# Interface edits in an antibody Fv against a hemerythrin-like protein

The target is a hemerythrin-like domain-containing protein from Streptosporangiaceae, possibly a single domain of it. Its site is largely helical, with some strand and loop residues, and mixes nonpolar and charged side chains.

Target sequence: MTHEDGVTGQRLIAWGDELVKLHDGFRRDLAELRRTSRSGPSLREHCLTFCEALHAHHTGEDDVLFPHLDGLHPELADVLTRLRGEHQTVGRVLAQIRILLDAGDSAGTRTELDRLAGELEAHLDYEEEQLVPLLNKMIDIPEDL

Starting Fv: VH: QVQLVQSGAEVKKPGSSVKVSCKASGGIFRYLAISWVRQAPGQGLEWMGWIHRWIRDTNYAQKFQGRVIITADESSNTAYMELNSLKSEDTAVYYCAKVDGDLATPPFFPFGGPLDIWGQGTMVTVSS VL: DIVLTQTPLSLPVSLGDQASISCRSSQSLVNSFGNTVLHWYLQKPGQSPKLLIYKVSNRASGVPDRFSGSGSGTDFTLKISRVEAEDLGVYFCSQTLNPLEITFGAGTKLELK

Predicted complex (target, then binder):
Amino acid sequence: MTHEDGVTGQRLIAWGDELVKLHDGFRRDLAELRRTSRSGPSLREHCLTFCEALHAHHTGEDDVLFPHLDGLHPELADVLTRLRGEHQTVGRVLAQIRILLDAGDSAGTRTELDRLAGELEAHLDYEEEQLVPLLNKMIDIPEDL
Amino acid sequence: QVQLVQSGAEVKKPGSSVKVSCKASGGIFRYLAISWVRQAPGQGLEWMGWIHRWIRDTNYAQKFQGRVIITADESSNTAYMELNSLKSEDTAVYYCAKVDGDLATPPFFPFGGPLDIWGQGTMVTVSS
Amino acid sequence: DIVLTQTPLSLPVSLGDQASISCRSSQSLVNSFGNTVLHWYLQKPGQSPKLLIYKVSNRASGVPDRFSGSGSGTDFTLKISRVEAEDLGVYFCSQTLNPLEITFGAGTKLELK
């Protein structure tokens, strides 16, 4: 049993913890896709929507978050370069999944979902290790404390 | 194209509870962040809270803390808002709305964005 | 709470007029990422609110270019270059700087003289 309450019962936003919650959503959803990817007319819709959501997440990081961090924390330059490269690698796997789904290739889709799982787990772990402590210092809170 | 369709109008007695439903279509429900906003007759908008089932996160406005329960059922693509201990000042139109996560800042924060798709509203009248 | 003060509360116009609506925040709406999280909604009579402008100046999909938003920090303005009948209704500003306590302005009713 765990709760993330603030000091006075008010919730405070730690952006790194929020990033982890979002990443855990992707981890759970990918695991579900891999368990149930054998059949079902909804598999295609679920896979496409997952791929779109993950792509949008990485695009937001590449276009908004990482440029902001580059400006504030030049010591992260190598980390952010690596993260952008990993996004490109994940993006290529997502593009292949879309092609296979359009072709109705269930076996190929499963193979690429397994490949995505390997690439994504390593990527999310590295991103969280490098960025979460910093993001938890970037708090947007009410000023009347 | 996400669409949100809400349950019908309700008349309730003071001290009772109401549960309004919000059914989503045109998207994958698990990725939607749903916010609830109410509007008393002739008044402005008042945010009540949001739910994001996918990341297992829920938050309530301080004014409604302890009286509101927001839930979601992925199997029916439906979000619910339950308001307890109703009073006459709870007479309002209750809206559900989708949070646009792509417009949020930071962009990975699904409940920090504007409300881009709204349900039609549910009139709840509290009278003796 | 972040208080948003809209002026005027009622704005009578003739069709074709320019209209200008002000929203003032009790504190800066610039977040830790350098974005200003002030949004505008239009509620036409008998309808649900609809997103009009997000993050100060970005028009939502399908919003005509006669609508423009501007401002910085605490002072924001929504302008309509030529009011049309479909623009009548109540305009609300809203902030998401604190996504745990989202607030709205009281609204500005744009109505015919």

HC and LC mark the binder's heavy and light chains, and residues without a prefix belong to the target. Numbering is sequential along each chain. All structures and changes in binding are computed predictions, and none is measured. Each step edits the reference, the best design so far, and an edit is kept only if it ranks better.

## Step 1: LC S32G

LC S32, in CDR-L1, hydrogen-bonds to D140 through its side chain and to H68 and D140 through its backbone, and it touches M138. With glycine here, the design ranks about the same. A backbone bond to D140 persists, and the serine hydroxyl appears dispensable.

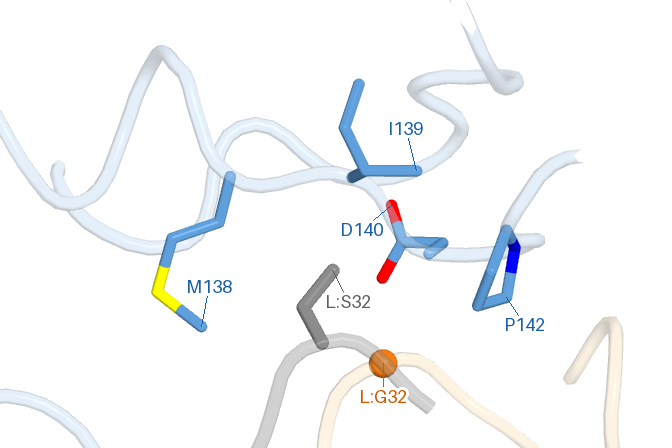
LC S32G, with the old side chain in gray, the new residue in orange and target residues M138, I139, D140 and P142 in blue. These views use one predicted model apiece and draw its polar contacts as dashes; only those that persist from model to model count as bonds in the text.

## Step 2: LC F33A

Alanine replaces LC F33, which lies against W15, L65, H68, L135 and M138 and makes a backbone hydrogen bond to H68. The variant comes out far behind in the prediction. Alanine only grazes H68, the pose shifts, and HC F109 leaves W15 and E18. The phenyl ring probably anchors the Fv on this mostly nonpolar patch, which a methyl group cannot cover.

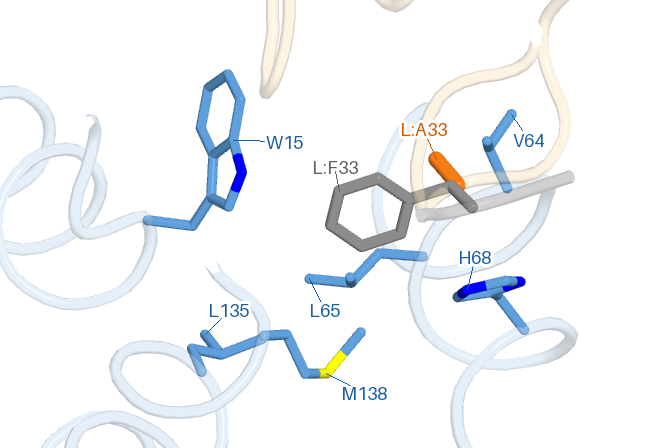
LC F33A with W15, V64, L65, H68, L135 and M138.

## Step 3: LC F33Y

Tyrosine adds a hydroxyl to the same ring, among W15, L65 and their neighbors. This design ranks far worse than the reference. The Fv moves, and LC Y33 retains only packing against H68. The patch seems unable to accommodate a polar tip, whether through crowding or the cost of burying it.

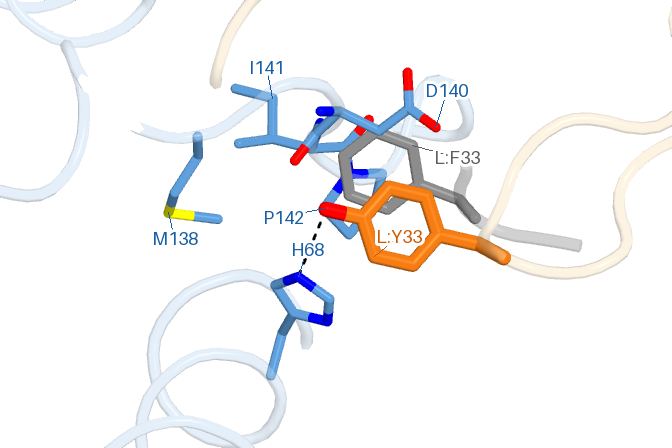
LC F33Y, with the old binder overlaid on the new pose, near H68, M138, D140, I141 and P142.

## Step 4: HC Y31W

In CDR-H1, HC Y31 hydrogen-bonds to D29 and rests against D29, T49 and A53. Tryptophan leaves the ranking essentially unchanged. The indole gives up D29 and contacts F26, T49, F50 and A53, so added nonpolar packing may offset the lost bond.

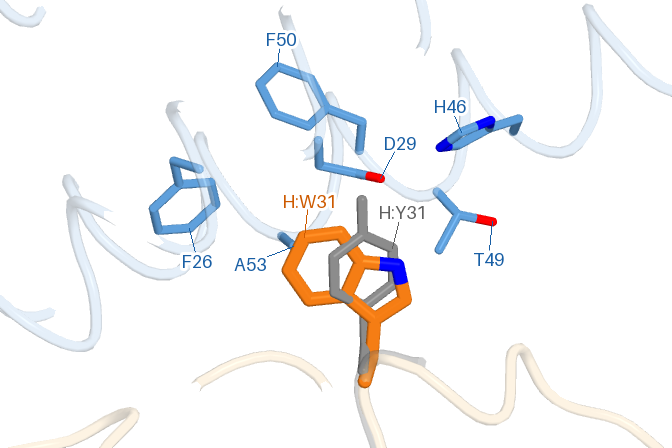
HC Y31W with F26, D29, H46, T49, F50 and A53.

## Step 5: HC R56Y

Tyrosine replaces HC R56, a CDR-H2 residue lying against the similarly charged R28. The prediction puts the two designs about level. HC Y56 touches K21 and the like-charge pairing is gone, but HC D57 loses its salt bridge to R11. These effects may cancel.

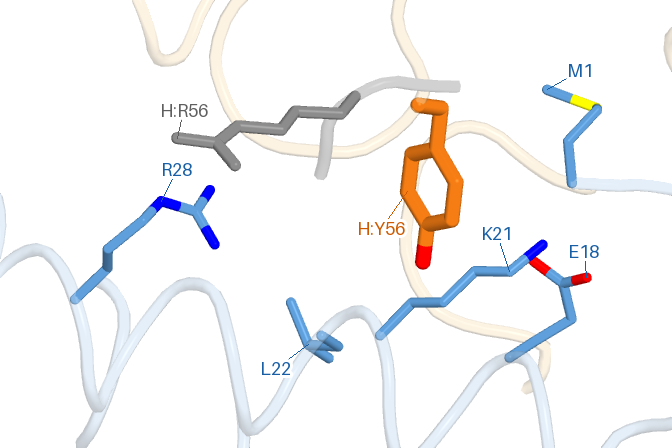
HC R56Y with M1, E18, K21, L22 and R28.

## Step 6: HC W54F

HC W54, in CDR-H2, covers L22, G25 and F26. Its side chain hydrogen-bonds to the G25 backbone, and its own backbone bonds to R28. Phenylalanine comes out ahead in the prediction, and the edit joins the reference.

HC F54 loses the bond to G25 but keeps the other contacts and adds D29, while HC F111 reaches W15. The smaller ring may sit more comfortably on the helix, where glycine leaves the surface open.

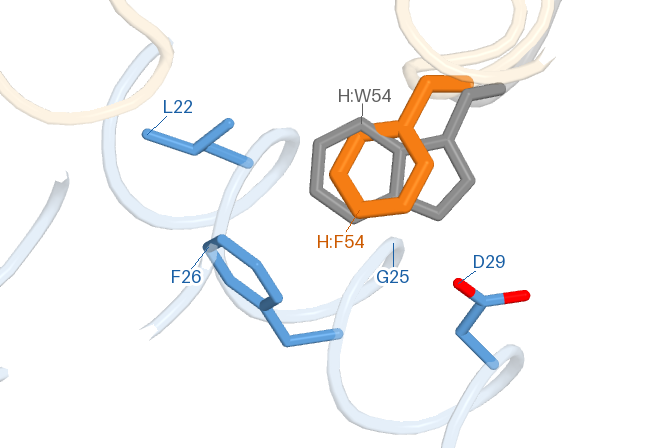
HC W54F with L22, G25, F26 and D29.

## Step 7: HC P106Y

HC P106, in CDR-H3, makes only glancing contact with W15. Changing it to tyrosine has no clear effect on rank. The new ring does lie against W15, but the pose shifts, HC R30 loses its links to E32 and H46, and HC D57 parts from R11. The local gain may be paid for elsewhere.

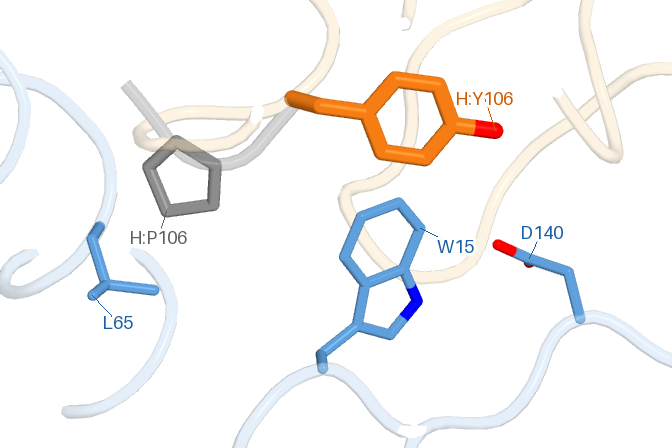
HC P106Y with W15, L65 and D140.

## Step 8: HC F109W

Tryptophan replaces HC F109, a CDR-H3 residue that contacts W15, E18, L19 and L22 in the reference. The variant comes out neither ahead nor behind. The indole leaves E18 and extends to H57, E61 and L65, while HC P107 loses V64 and HC F54 loses D29. The extra bulk seems to redistribute packing without improving it.

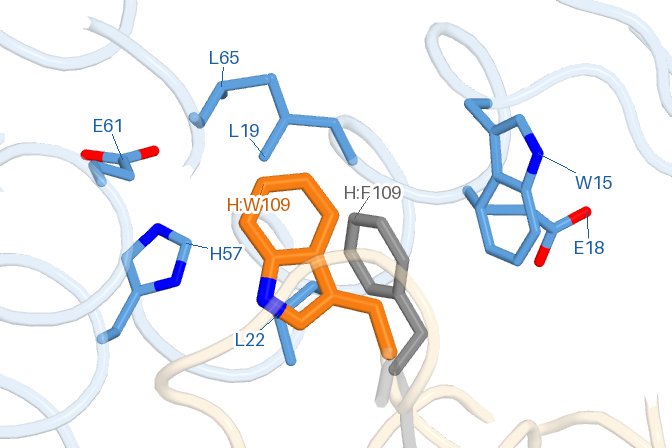
HC F109W with W15, E18, L19, L22, H57, E61 and L65.

## Step 9: LC S32I

Isoleucine takes the place of LC S32, which bonds to H68 and D140 and touches M138. The design ranks better and becomes the reference, now carrying HC W54F and LC S32I.

LC I32 keeps the backbone bond to H68 and lies against D140 without hydrogen-bonding to it. The adjacent LC F33 gains V64, though HC F109 loses L22. Since glycine makes no difference here, the benefit probably comes from the branched side chain, perhaps by seating the loop, more than from removing the hydroxyl.

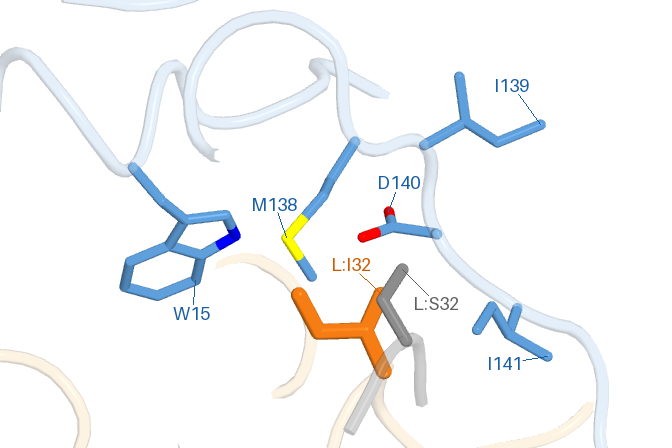
LC S32I with W15, M138, I139, D140 and I141.

## Step 10: HC F109P

HC F109, now against W15 and E18, is changed to proline. Predicted binding stays about the same. In a shifted pose, HC P109 meets E18 and L22, and HC P107 gains a backbone bond to H57 and packing with E61 and L65. The rest of the loop apparently compensates for the missing aromatic ring.

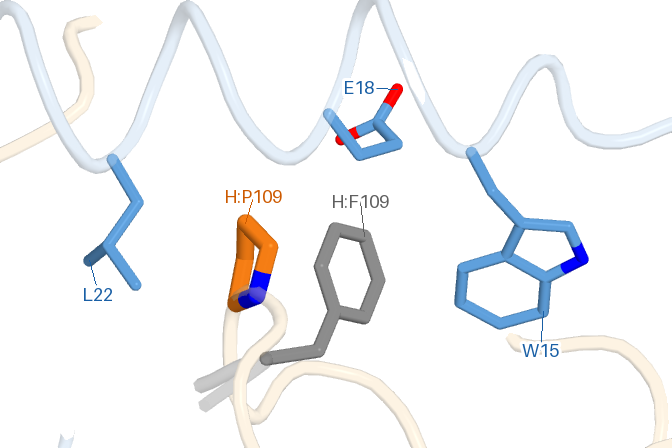
HC F109P with W15, E18 and L22.

## Step 11: LC L100F

LC L100, in CDR-L3, touches the strand residues T2 and I13. The phenylalanine variant ranks alongside the reference. The pose moves and the ring contacts only I13, suggesting that either nonpolar side chain serves here.

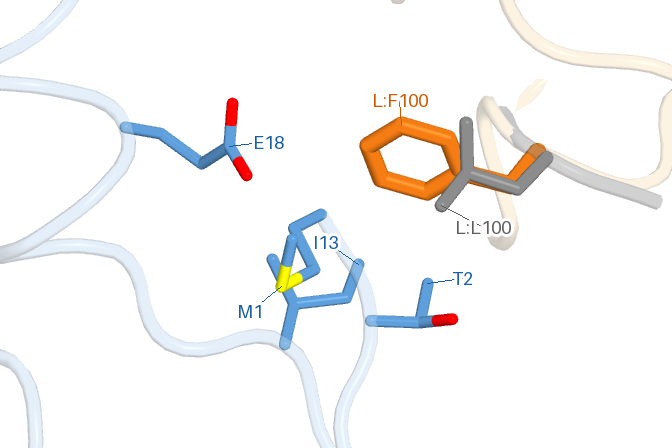
LC L100F with M1, T2, I13 and E18.

## Step 12: HC Y31K

Lysine replaces HC Y31, which bonds to D29 and lies across D29, T49 and A53. The prediction places this design far behind. HC K31 touches only T49 and forms no salt bridge with D29, and the pose shifts. A flexible, charged chain is probably a poor substitute for a flat ring here, even with an acidic residue nearby.

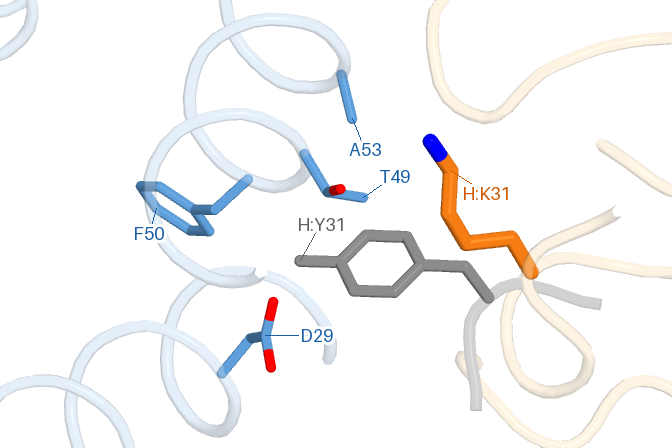
HC Y31K with D29, T49, F50 and A53.

## Step 13: HC F108M

HC F108, in CDR-H3, spans L19, H57, G60, E61 and L65. With methionine, the ranking holds roughly steady. The pose changes, HC M108 contacts only A53, and LC F33 loses packing with V64 and H68. The contacts do not explain why these losses are tolerated.

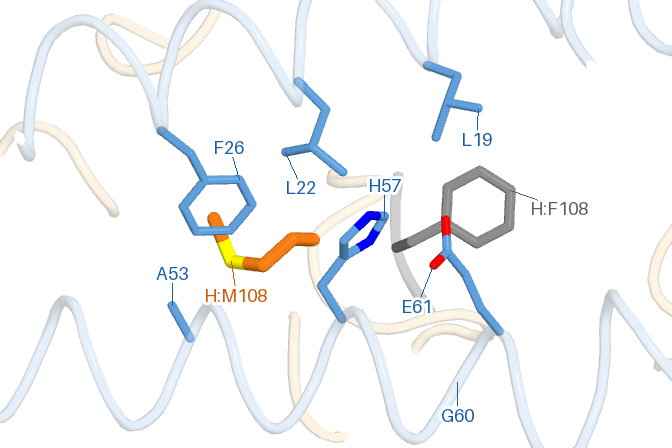
HC F108M with L19, L22, F26, A53, H57, G60 and E61.

## Step 14: HC Y31W

Tryptophan again replaces HC Y31, which still contacts D29, T49 and A53, this time alongside HC W54F and LC S32I. The variant ranks worse. HC W31 meets F26, T49 and A53 but misses F50, which it reaches in step 4, and HC R30 loses its salt bridge to E32. In this setting, the new packing may no longer make up for the lost bond to D29.

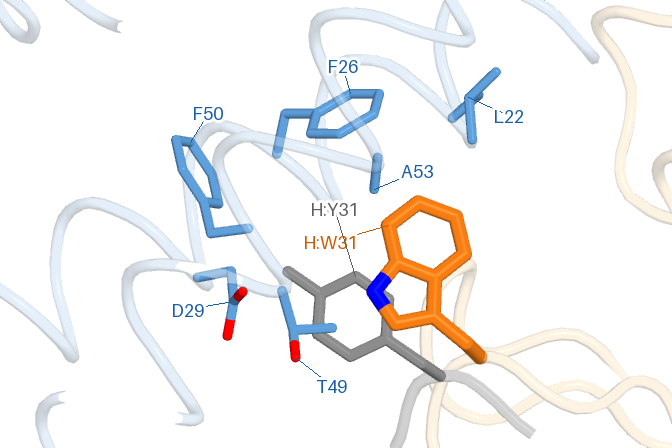
HC Y31W with L22, F26, D29, T49, F50 and A53.

## The design with HC W54F and LC S32I

The best design carries these two edits. It ranks far better than the starting Fv, and its interface is predicted with confidence.

Final Fv: VH: QVQLVQSGAEVKKPGSSVKVSCKASGGIFRYLAISWVRQAPGQGLEWMGWIHRFIRDTNYAQKFQGRVIITADESSNTAYMELNSLKSEDTAVYYCAKVDGDLATPPFFPFGGPLDIWGQGTMVTVSS VL: DIVLTQTPLSLPVSLGDQASISCRSSQSLVNIFGNTVLHWYLQKPGQSPKLLIYKVSNRASGVPDRFSGSGSGTDFTLKISRVEAEDLGVYFCSQTLNPLEITFGAGTKLELK

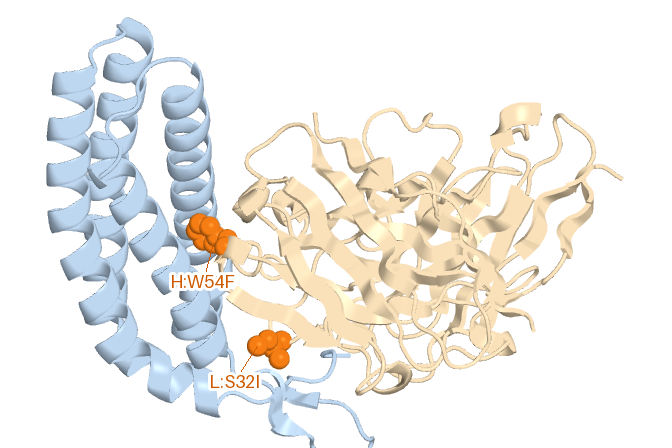
The final complex, with the target in pale blue, the binder in pale orange and the HC F54 and LC I32 side chains as orange spheres.

## What the target wants from a binder

The predictions favor phenylalanine at LC 33, against W15, V64, L65 and H68, and tyrosine at HC 31, bonded to D29 and resting on T49 and A53. These positions appear to carry the interface. Phenylalanine is preferred to tryptophan at HC 54, over G25, and isoleucine to serine at LC 32, although each choice gives up hydrogen bonding.

CDR-H3 makes broad contact but tolerates the edits tried at HC 106, 108 and 109 without gain, as do HC 56 and LC 100 in other loops. The predictions argue against shrinking LC F33 to alanine, adding a hydroxyl to it, or placing lysine at HC 31, where even tryptophan is at best neutral.